# Mutating a nanobody against a SnoaL-like protein

The target is a SnoaL-like domain-containing protein from Actinomycetes.

Target sequence: MDERGARAIVEEMLRRQQAGDDTFLDELVAVDMVNHAAGPQGRSGLAWILRTIDHDLGPVTLGQHHLIGNGDTVAQHLTLHGTHRESTMPLLADVPPSGRPTSWTFIHIWRVADEIIVEHWACRDDMGLLEQVRG

Starting nanobody, numbered sequentially along the chain: QVQLVETGGGLVQAGGSLRLSCAASGNISRLKSMGWFRQAPGKQRELVAAISYVGITFYADSVKGRFTISRDNTKGSVYLQMNSLKPEDTAVYYCAAATNAYLTLDTDYWGRGTQVTVSS

Structure prediction before any mutation:
Amino acid sequence: MDERGARAIVEEMLRRQQAGDDTFLDELVAVDMVNHAAGPQGRSGLAWILRTIDHDLGPVTLGQHHLIGNGDTVAQHLTLHGTHRESTMPLLADVPPSGRPTSWTFIHIWRVADEIIVEHWACRDDMGLLEQVRG
Amino acid sequence: QVQLVETGGGLVQAGGSLRLSCAASGNISRLKSMGWFRQAPGKQRELVAAISYVGITFYADSVKGRFTISRDNTKGSVYLQMNSLKPEDTAVYYCAAATNAYLTLDTDYWGRGTQVTVSS
């Protein structure tokens, strides 16, 4: 019981993401997850965001820097490494594909209830990404 | 200016199939995604399916496995194959298009809608 904190769920999601194991969506994310960040809603919305990022910037690798929990809420500080191959996400829609390597740093905040991710926030270094791909 | 025209709606028995088509015309070079919303009487308009110009798809959970979206890359047309239809699929279906990967209710371009009615 007490070994299953909110941090453990977010760490398991990262492990599956890094392994290319998409089962984390069905098993760890609520169907009706509320997304307070830019992008579509729910489990299906999160999946759509992740597929779009992978297509625009993939293949991606994730480097986690900090994982900080307080009760049911987890702050996850990580960098997504990739290559700017396409420009379909809103941030890049008006930027031609540059082919440049990218490092895009986020702080995600996840809320976990009953071992399921139910809410999401993000703060993204969008200007850093744009500077890298515009040159 | 972009115009979207839907075809293929109608009346069908539960368990049947319909295929919706949407043709985009005008200045379509900036469109990055197209798809379908639906609105049943007394309900909010909801996203059903979307496809980006690079082929990434989205499906609402209520239609996953039964509906298939596809796109003709050369024509700016999108199609929705609807199989195993249920009475709860009854709605007006609207084609939509956006200048980025995501379709939302704030999307710039909408068709006039086509009625789909599924009788039990």
């Amino acid at each position: 019981m007490d070994e299953r904190g909110a941090r453990a769920i977010v760490e398991e999601m990262l492990r599956r993401q890094q392994a290319g194991d998409d089962t984390f969506l069905d098993e760890l994310v609520a169907v009706d997850m509320v997304n307070h960040a830019a992008g579509p809603q729910g489990r299906s919305g999160l999946a759509w965001i992740l597929r779009t990022i992978d297509h625009d910037l993939g293949p991606v690798t994730l480097g986690q820097h900090h994982l900080i929990g307080n009760g049911d809420t987890v702050a996850q500080h990580l960098t997504l490494h990739g290559t700017h191959r396409e420009s379909t996400m809103p941030l890049l829609a008006d930027v031609p594909p540059s082919g440049r390597p990218t490092s895009w740093t986020f702080i995600h905040i996840w809320r976990v209830a009953d071992e399921i991710i139910v809410e999401h926030w993000a703060c993204r270094d969008d200007m850093g990404l744009l500077e890298q791909v515009r040159g | 200016q972009v115009q979207l025209v839907e075809t293929g709606g109608g009346l069908v028995q539960a368990g049947g199939s319909l295929r919706l088509s949407c043709a985009a015309s005008g200045n379509i070079s900036r469109l990055k995604s197209m798809g379908w919303f639906r609105q049943a009487p007394g309900k909010q308009r909801e996203l059903v399916a979307a496809i980006s110009y690079v082929g990434i798809t989205f499906y609402a959970d209520s239609v996953k496995g039964r509906f298939t979206i596809s796109r003709d890359n050369t024509k700016g047309s999108v199609y929705l194959q609807m199989n195993s239809l249920k009475p709860e699929d009854t709605a007006v279906y609207y084609c939509a298009a956006a200048t980025n990967a995501y379709l939302t209710l704030d999307t710039d371009y909408w068709g006039r809608g086509t009625q789909v009615t599924v009788s039990s």

All structures and binding changes here are computer predictions, not laboratory measurements.

## Round 1: F58Q + N100G

The binder's F58, in CDR2, rests against target S44 and W48, while N100, in CDR3, meets target P90. Is F58Q + N100G predicted to match, exceed or fall short of the starting design's binding?

It falls far short, with no reliable binding position. Losing the aromatic ring and loosening CDR3 with glycine could each contribute.

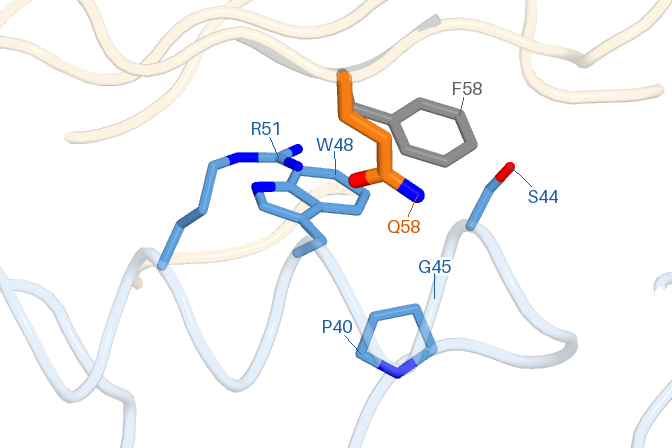
F58Q (old side chain gray, new orange) is overlaid on the earlier pose near target S44 and W48 (blue). Throughout, dashed lines are the polar contacts of just the one model drawn; the discussion ignores those that don't recur across predictions.

## Round 2: Y102F

The binder's Y102, in CDR3, nestles among target P40, W48, I49, T52 and P90. Does Y102F make the modelled association less stable?

No, it becomes more stable, and this variant is now the current lead. F102 keeps the same neighbours. They are mostly nonpolar, so removing the hydroxyl probably avoids the cost of burying a polar group.

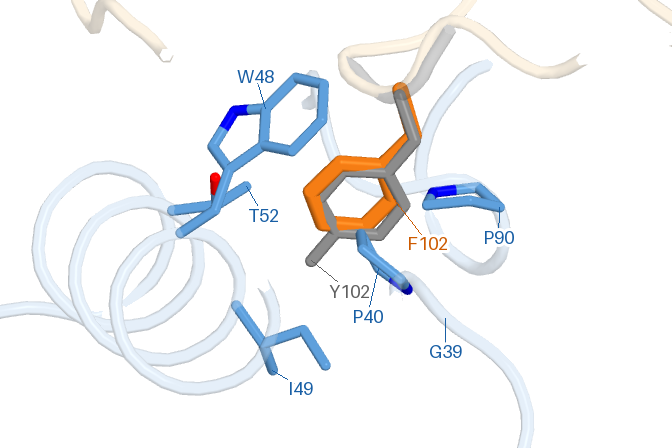
Y102F is shown among target P40, W48, I49, T52 and P90.

## Round 3: Y53V + F102P

The binder's Y53, in CDR2, hydrogen-bonds to target E86 and leans on T88; F102 occupies the nonpolar pocket. Is a colleague right to expect weaker predicted binding from Y53V + F102P?

Yes, much weaker, and no dependable pose emerges. Valine cannot make tyrosine's hydrogen bond, and proline is a short, rigid substitute for phenylalanine. Either might be responsible.

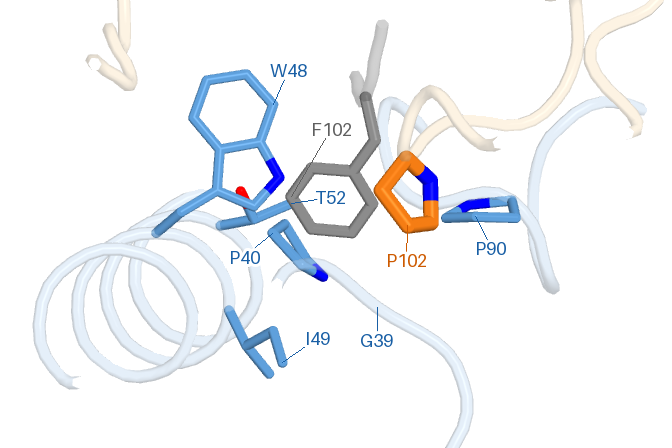
F102P is shown with target P40, W48, I49, T52 and P90.

## Round 4: V54E + I56V + F58N

In the binder's CDR2, V54 touches target H55 and E86, I56 touches H55, and F58 touches S44 and W48. Does V54E + I56V + F58N retain, exceed or fall short of the current lead's computed binding?

It falls well short, and its placement is uncertain. The mutations put a negative charge near target E86 and shrink two hydrophobic side chains, all plausible costs.

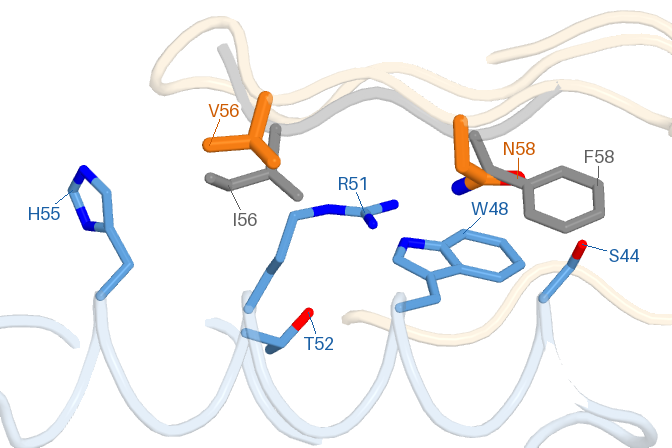
I56V and F58N are overlaid on the earlier pose near target W48, R51 and H55.

## Round 5: Y53R + T99L

The binder's Y53 contacts target E86 and T88, and T99, in CDR3, only grazes target A93. Does Y53R + T99L destabilize the predicted complex?

Yes, greatly. Arginine could in principle pair with target E86, but R53 finds no lasting partner, and L99 still only grazes A93. Neither adds a useful contact, though their separate effects are unknown.

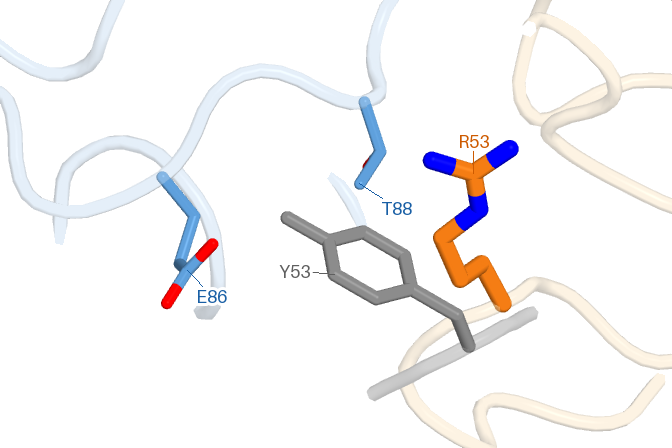
Y53R is shown beside target E86 and T88.

## Round 6: N100R

The binder's N100 lies against target P90. Would you agree with a colleague who expects N100R to bind more poorly in the prediction?

Your colleague is right: the drop is large and the pose doubtful. A long, charged arginine is probably a poor fit beside the small nonpolar ring of proline.

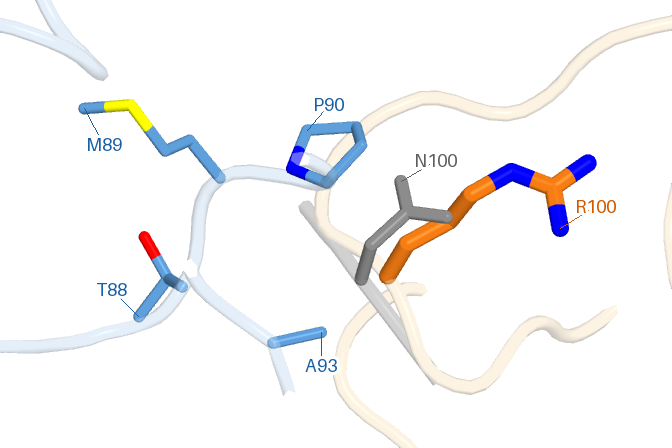
N100R is shown near target T88, M89, P90 and A93.

## Round 7: Y53N + F102Y + D106T

The binder's Y53 meets target E86 and T88, F102 sits in the pocket, and D106, in CDR3, has no regular target partner. Where does Y53N + F102Y + D106T leave predicted binding relative to the current lead?

Below it. N53 only brushes target T88, Y102 keeps the pocket contacts, and T106 remains unengaged. Restoring the hydroxyl removed in round 2 may explain some or all of the decline.

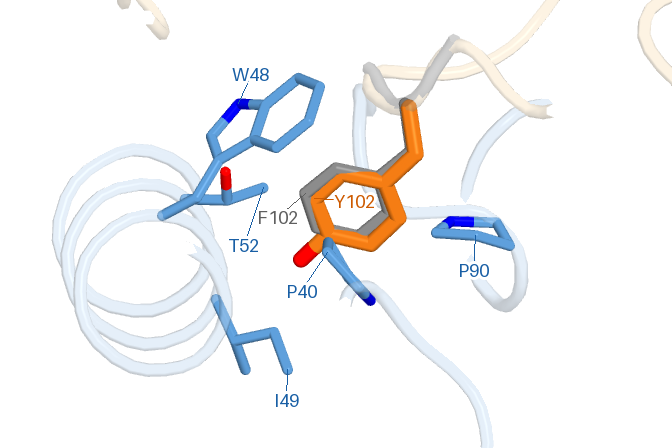
F102Y is shown among target P40, W48, I49, T52 and P90.

## Round 8: K32R + F58P + F102Y

The binder's K32, in CDR1, hydrogen-bonds to the backbone of target S87, while F58 and F102 both touch target W48. Is the modelled association less stable with K32R + F58P + F102Y?

Yes, far less, and no convincing arrangement is found. Proline removes the aromatic ring at 58 and may distort its strand, but the other mutations could share the blame.

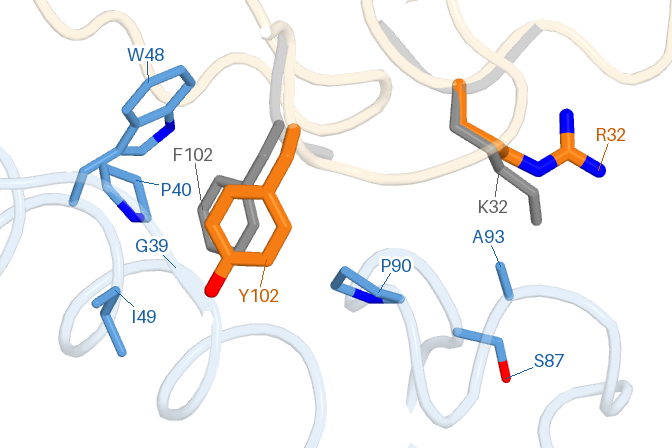
F102Y and K32R are overlaid on the earlier pose near target P40, W48, S87 and P90.

## Round 9: F102P

The binder's F102 reaches between target P40, W48, I49, T52 and P90. A colleague suspects that F102P alone weakens predicted binding; does it?

It does, severely, leaving no trustworthy pose. Proline probably underfills the pocket and constrains CDR3. This mutation would be enough to account for round 3, so that round says little about Y53V.

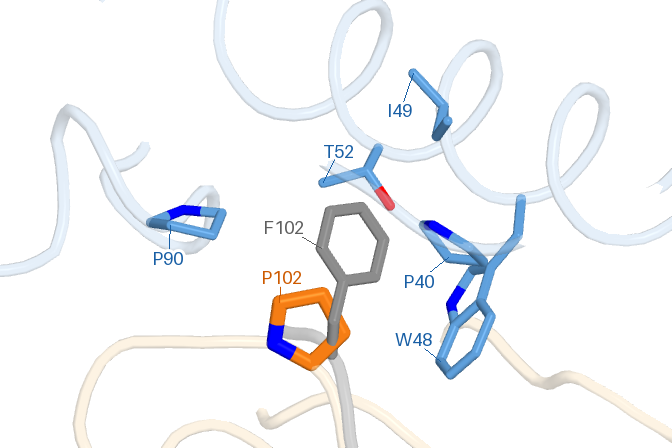
F102P is overlaid on the earlier pose among target P40, W48, I49 and P90.

## Round 10: N100H + T104S

In the binder's CDR3, N100 touches target P90 and T104 makes no consistent target contact. Does N100H + T104S equal, exceed or trail the current lead in computed binding?

It exceeds it, and both mutations are carried forward. H100 still meets target P90, and S104 stays out of contact. Histidine's flat ring may suit proline, or serine may act through the loop's shape; the contacts do not settle it.

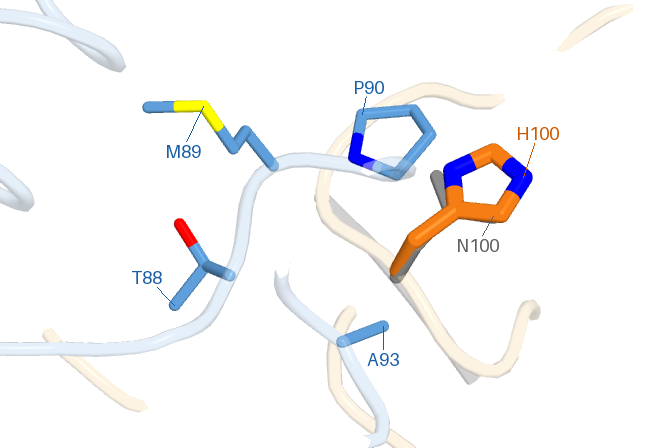
N100H is shown near target T88, M89, P90 and A93.

## Round 11: Y53M + F58V

The binder's Y53 engages target E86 and T88, and F58 covers target S44 and W48. Does Y53M + F58V reduce the predicted stability of the complex?

Yes, sharply. M53 has no steady partner, while V58 still reaches target S44 and W48. Binder K32 gains a hydrogen bond to the target's A93 backbone and binder I56 meets target R51, but binder V54 loses target E86 and binder D61 loses its hydrogen bond to target S44. The smaller side chain at 58 may let the interface shift, although Y53M could contribute.

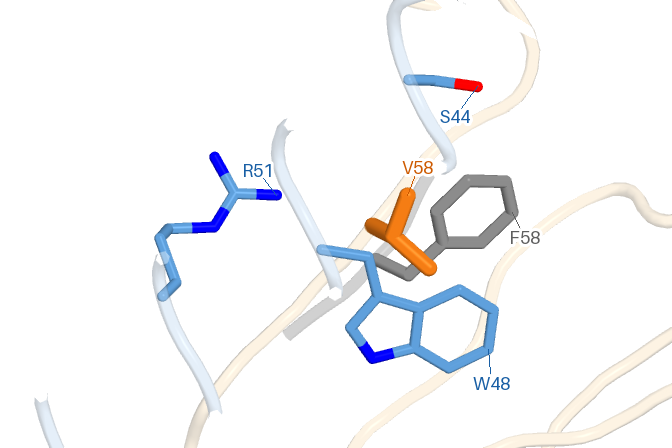
F58V is shown with target S44, W48 and R51.

## Round 12: S33G + Y53S + F58Y

The binder's S33, in CDR1, has no stable target contact; Y53 meets target E86 and T88, and F58 meets target S44 and W48. Is a colleague correct that S33G + Y53S + F58Y should bind more poorly?

No, it is predicted to bind more strongly and becomes the current lead. G33 makes no regular contact, S53 just skims target T88, and Y58 preserves the contacts with S44 and W48. The contacts do not explain the gain, but the hydrogen bond to target E86 is evidently dispensable here.

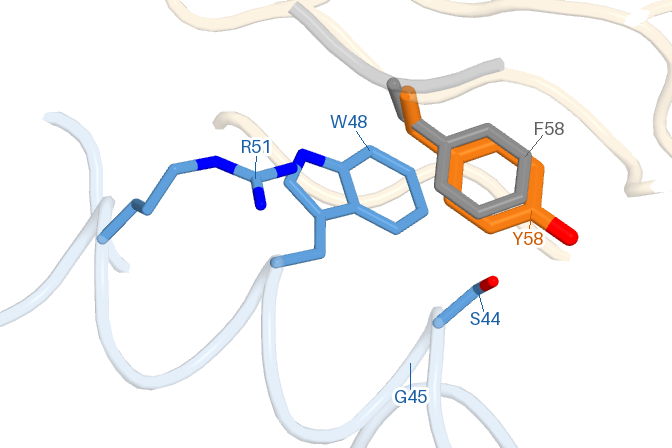
F58Y is shown with target S44, G45, W48 and R51.

## Round 13: Y58R

The binder's Y58 lies over target S44 and W48. Does Y58R preserve, improve or reduce predicted binding?

It reduces it greatly, and the binder cannot be placed with confidence. Arginine can stack on tryptophan, but here it replaces a rigid ring with a flexible chain whose charge may be repelled by nearby target R51.

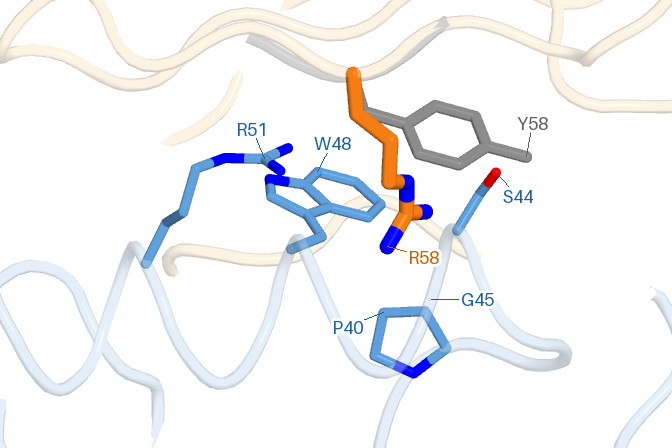
Y58R is overlaid on the earlier pose near target S44, W48 and R51.

## Round 14: F102E + L103A

The binder's F102 fills the pocket, and its neighbour L103 lightly touches target W48. Does F102E + L103A make the computed association less stable?

Yes, by a wide margin, with no reliable pose. Burying glutamate among nonpolar residues is probably costly, and trimming L103 may add to the loss.

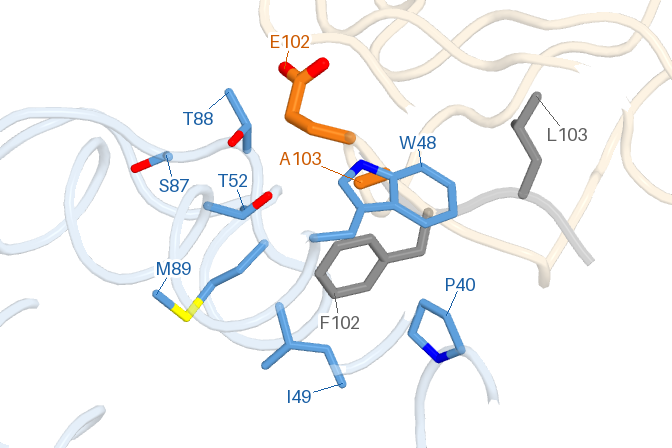
F102E and L103A are overlaid on the earlier pose near target P40, W48, I49 and T52.

## Round 15: Y58A

The binder's Y58 spans target S44 and W48. Is your colleague right to think Y58A lowers predicted binding?

Yes, though less than Y58R does. A58 still touches target W48 but no longer reaches S44. This suggests that the ring supplies useful surface, and that simply removing it costs less than replacing it with arginine.

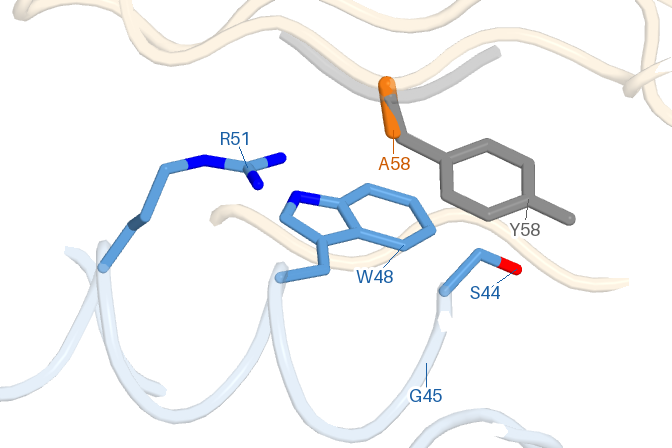
Y58A is shown with target S44, G45, W48 and R51.

## Round 16: R30G + F102V

The binder's R30, in CDR1, forms a salt bridge with target D94, and F102 occupies the pocket. Does R30G + F102V match, surpass or fall short of the current lead's modelled binding?

It falls far short. The salt bridge disappears, V102 keeps the pocket contacts except target T52, and binder V54 loses target E86. Both the missing charge pair and a less completely filled pocket could matter.

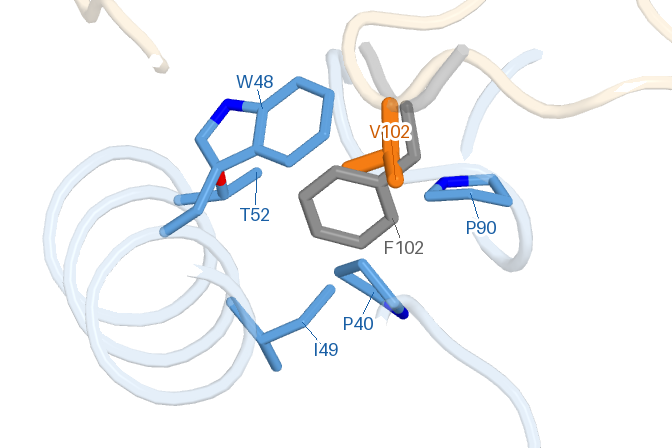
F102V is shown among target P40, W48, I49, T52 and P90.

## Round 17: Y58F + H100N

The binder's Y58 touches target S44 and W48, and H100 touches target P90. Does Y58F + H100N, which restores both starting residues, destabilize the predicted complex?

No, stability is about the same, and the current lead stays. F58 and N100 keep the same partners. Unless the two effects cancel, the gains in rounds 10 and 12 may owe more to the accompanying mutations.

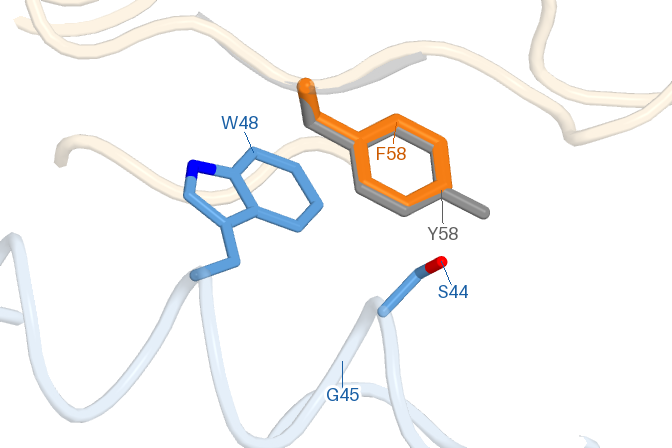
Y58F is shown with target S44, G45 and W48.

## The final design

The best design is the round 12 variant, carrying S33G + Y53S + F58Y + N100H + Y102F + T104S. It has a confidently modelled interface and is predicted to bind far better than the starting nanobody.

Final sequence: QVQLVETGGGLVQAGGSLRLSCAASGNISRLKGMGWFRQAPGKQRELVAAISSVGITYYADSVKGRFTISRDNTKGSVYLQMNSLKPEDTAVYYCAAATHAFLSLDTDYWGRGTQVTVSS

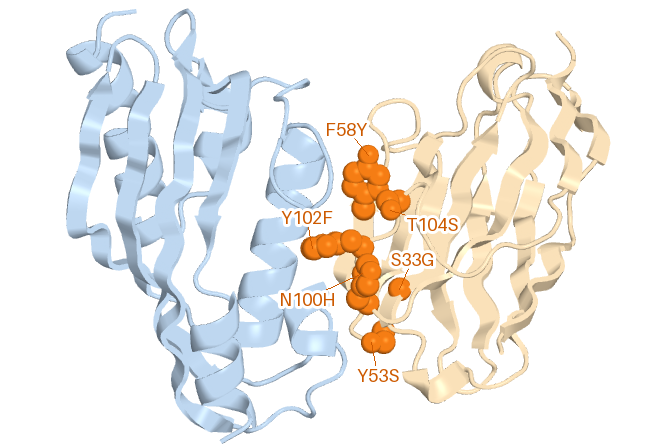
The whole final complex shows the target in pale blue and the binder in pale orange, with side chains that differ from the start as orange spheres.

## What this target wants

The predictions favor aromatic rings at two binder positions touching target W48. At 102, phenylalanine suits the pocket of target P40, W48, I49, T52 and P90 better than tyrosine. At 58, phenylalanine or tyrosine covers target S44 and W48. Binder position 100 accepts asparagine or histidine against target P90, and 53 can be as small as serine.

The final model also keeps supporting contacts that are never tested singly. Binder R30 pairs with target D94, K32 hydrogen-bonds to the backbone of target S87 and A93, and D61 and K64 hydrogen-bond to target S44. The binder's nonpolar L47 and A50 meet target W48, and V54 and I56 meet target H55. Backbone hydrogen bonds link binder T57 to target R51 and binder A101 to target T88.

The predictions argue most directly against proline at binder position 102, arginine at 58 or 100, and alanine at 58. Other nonaromatic residues at 58 and 102 also fare poorly, though only in combinations, so the evidence against each is weaker.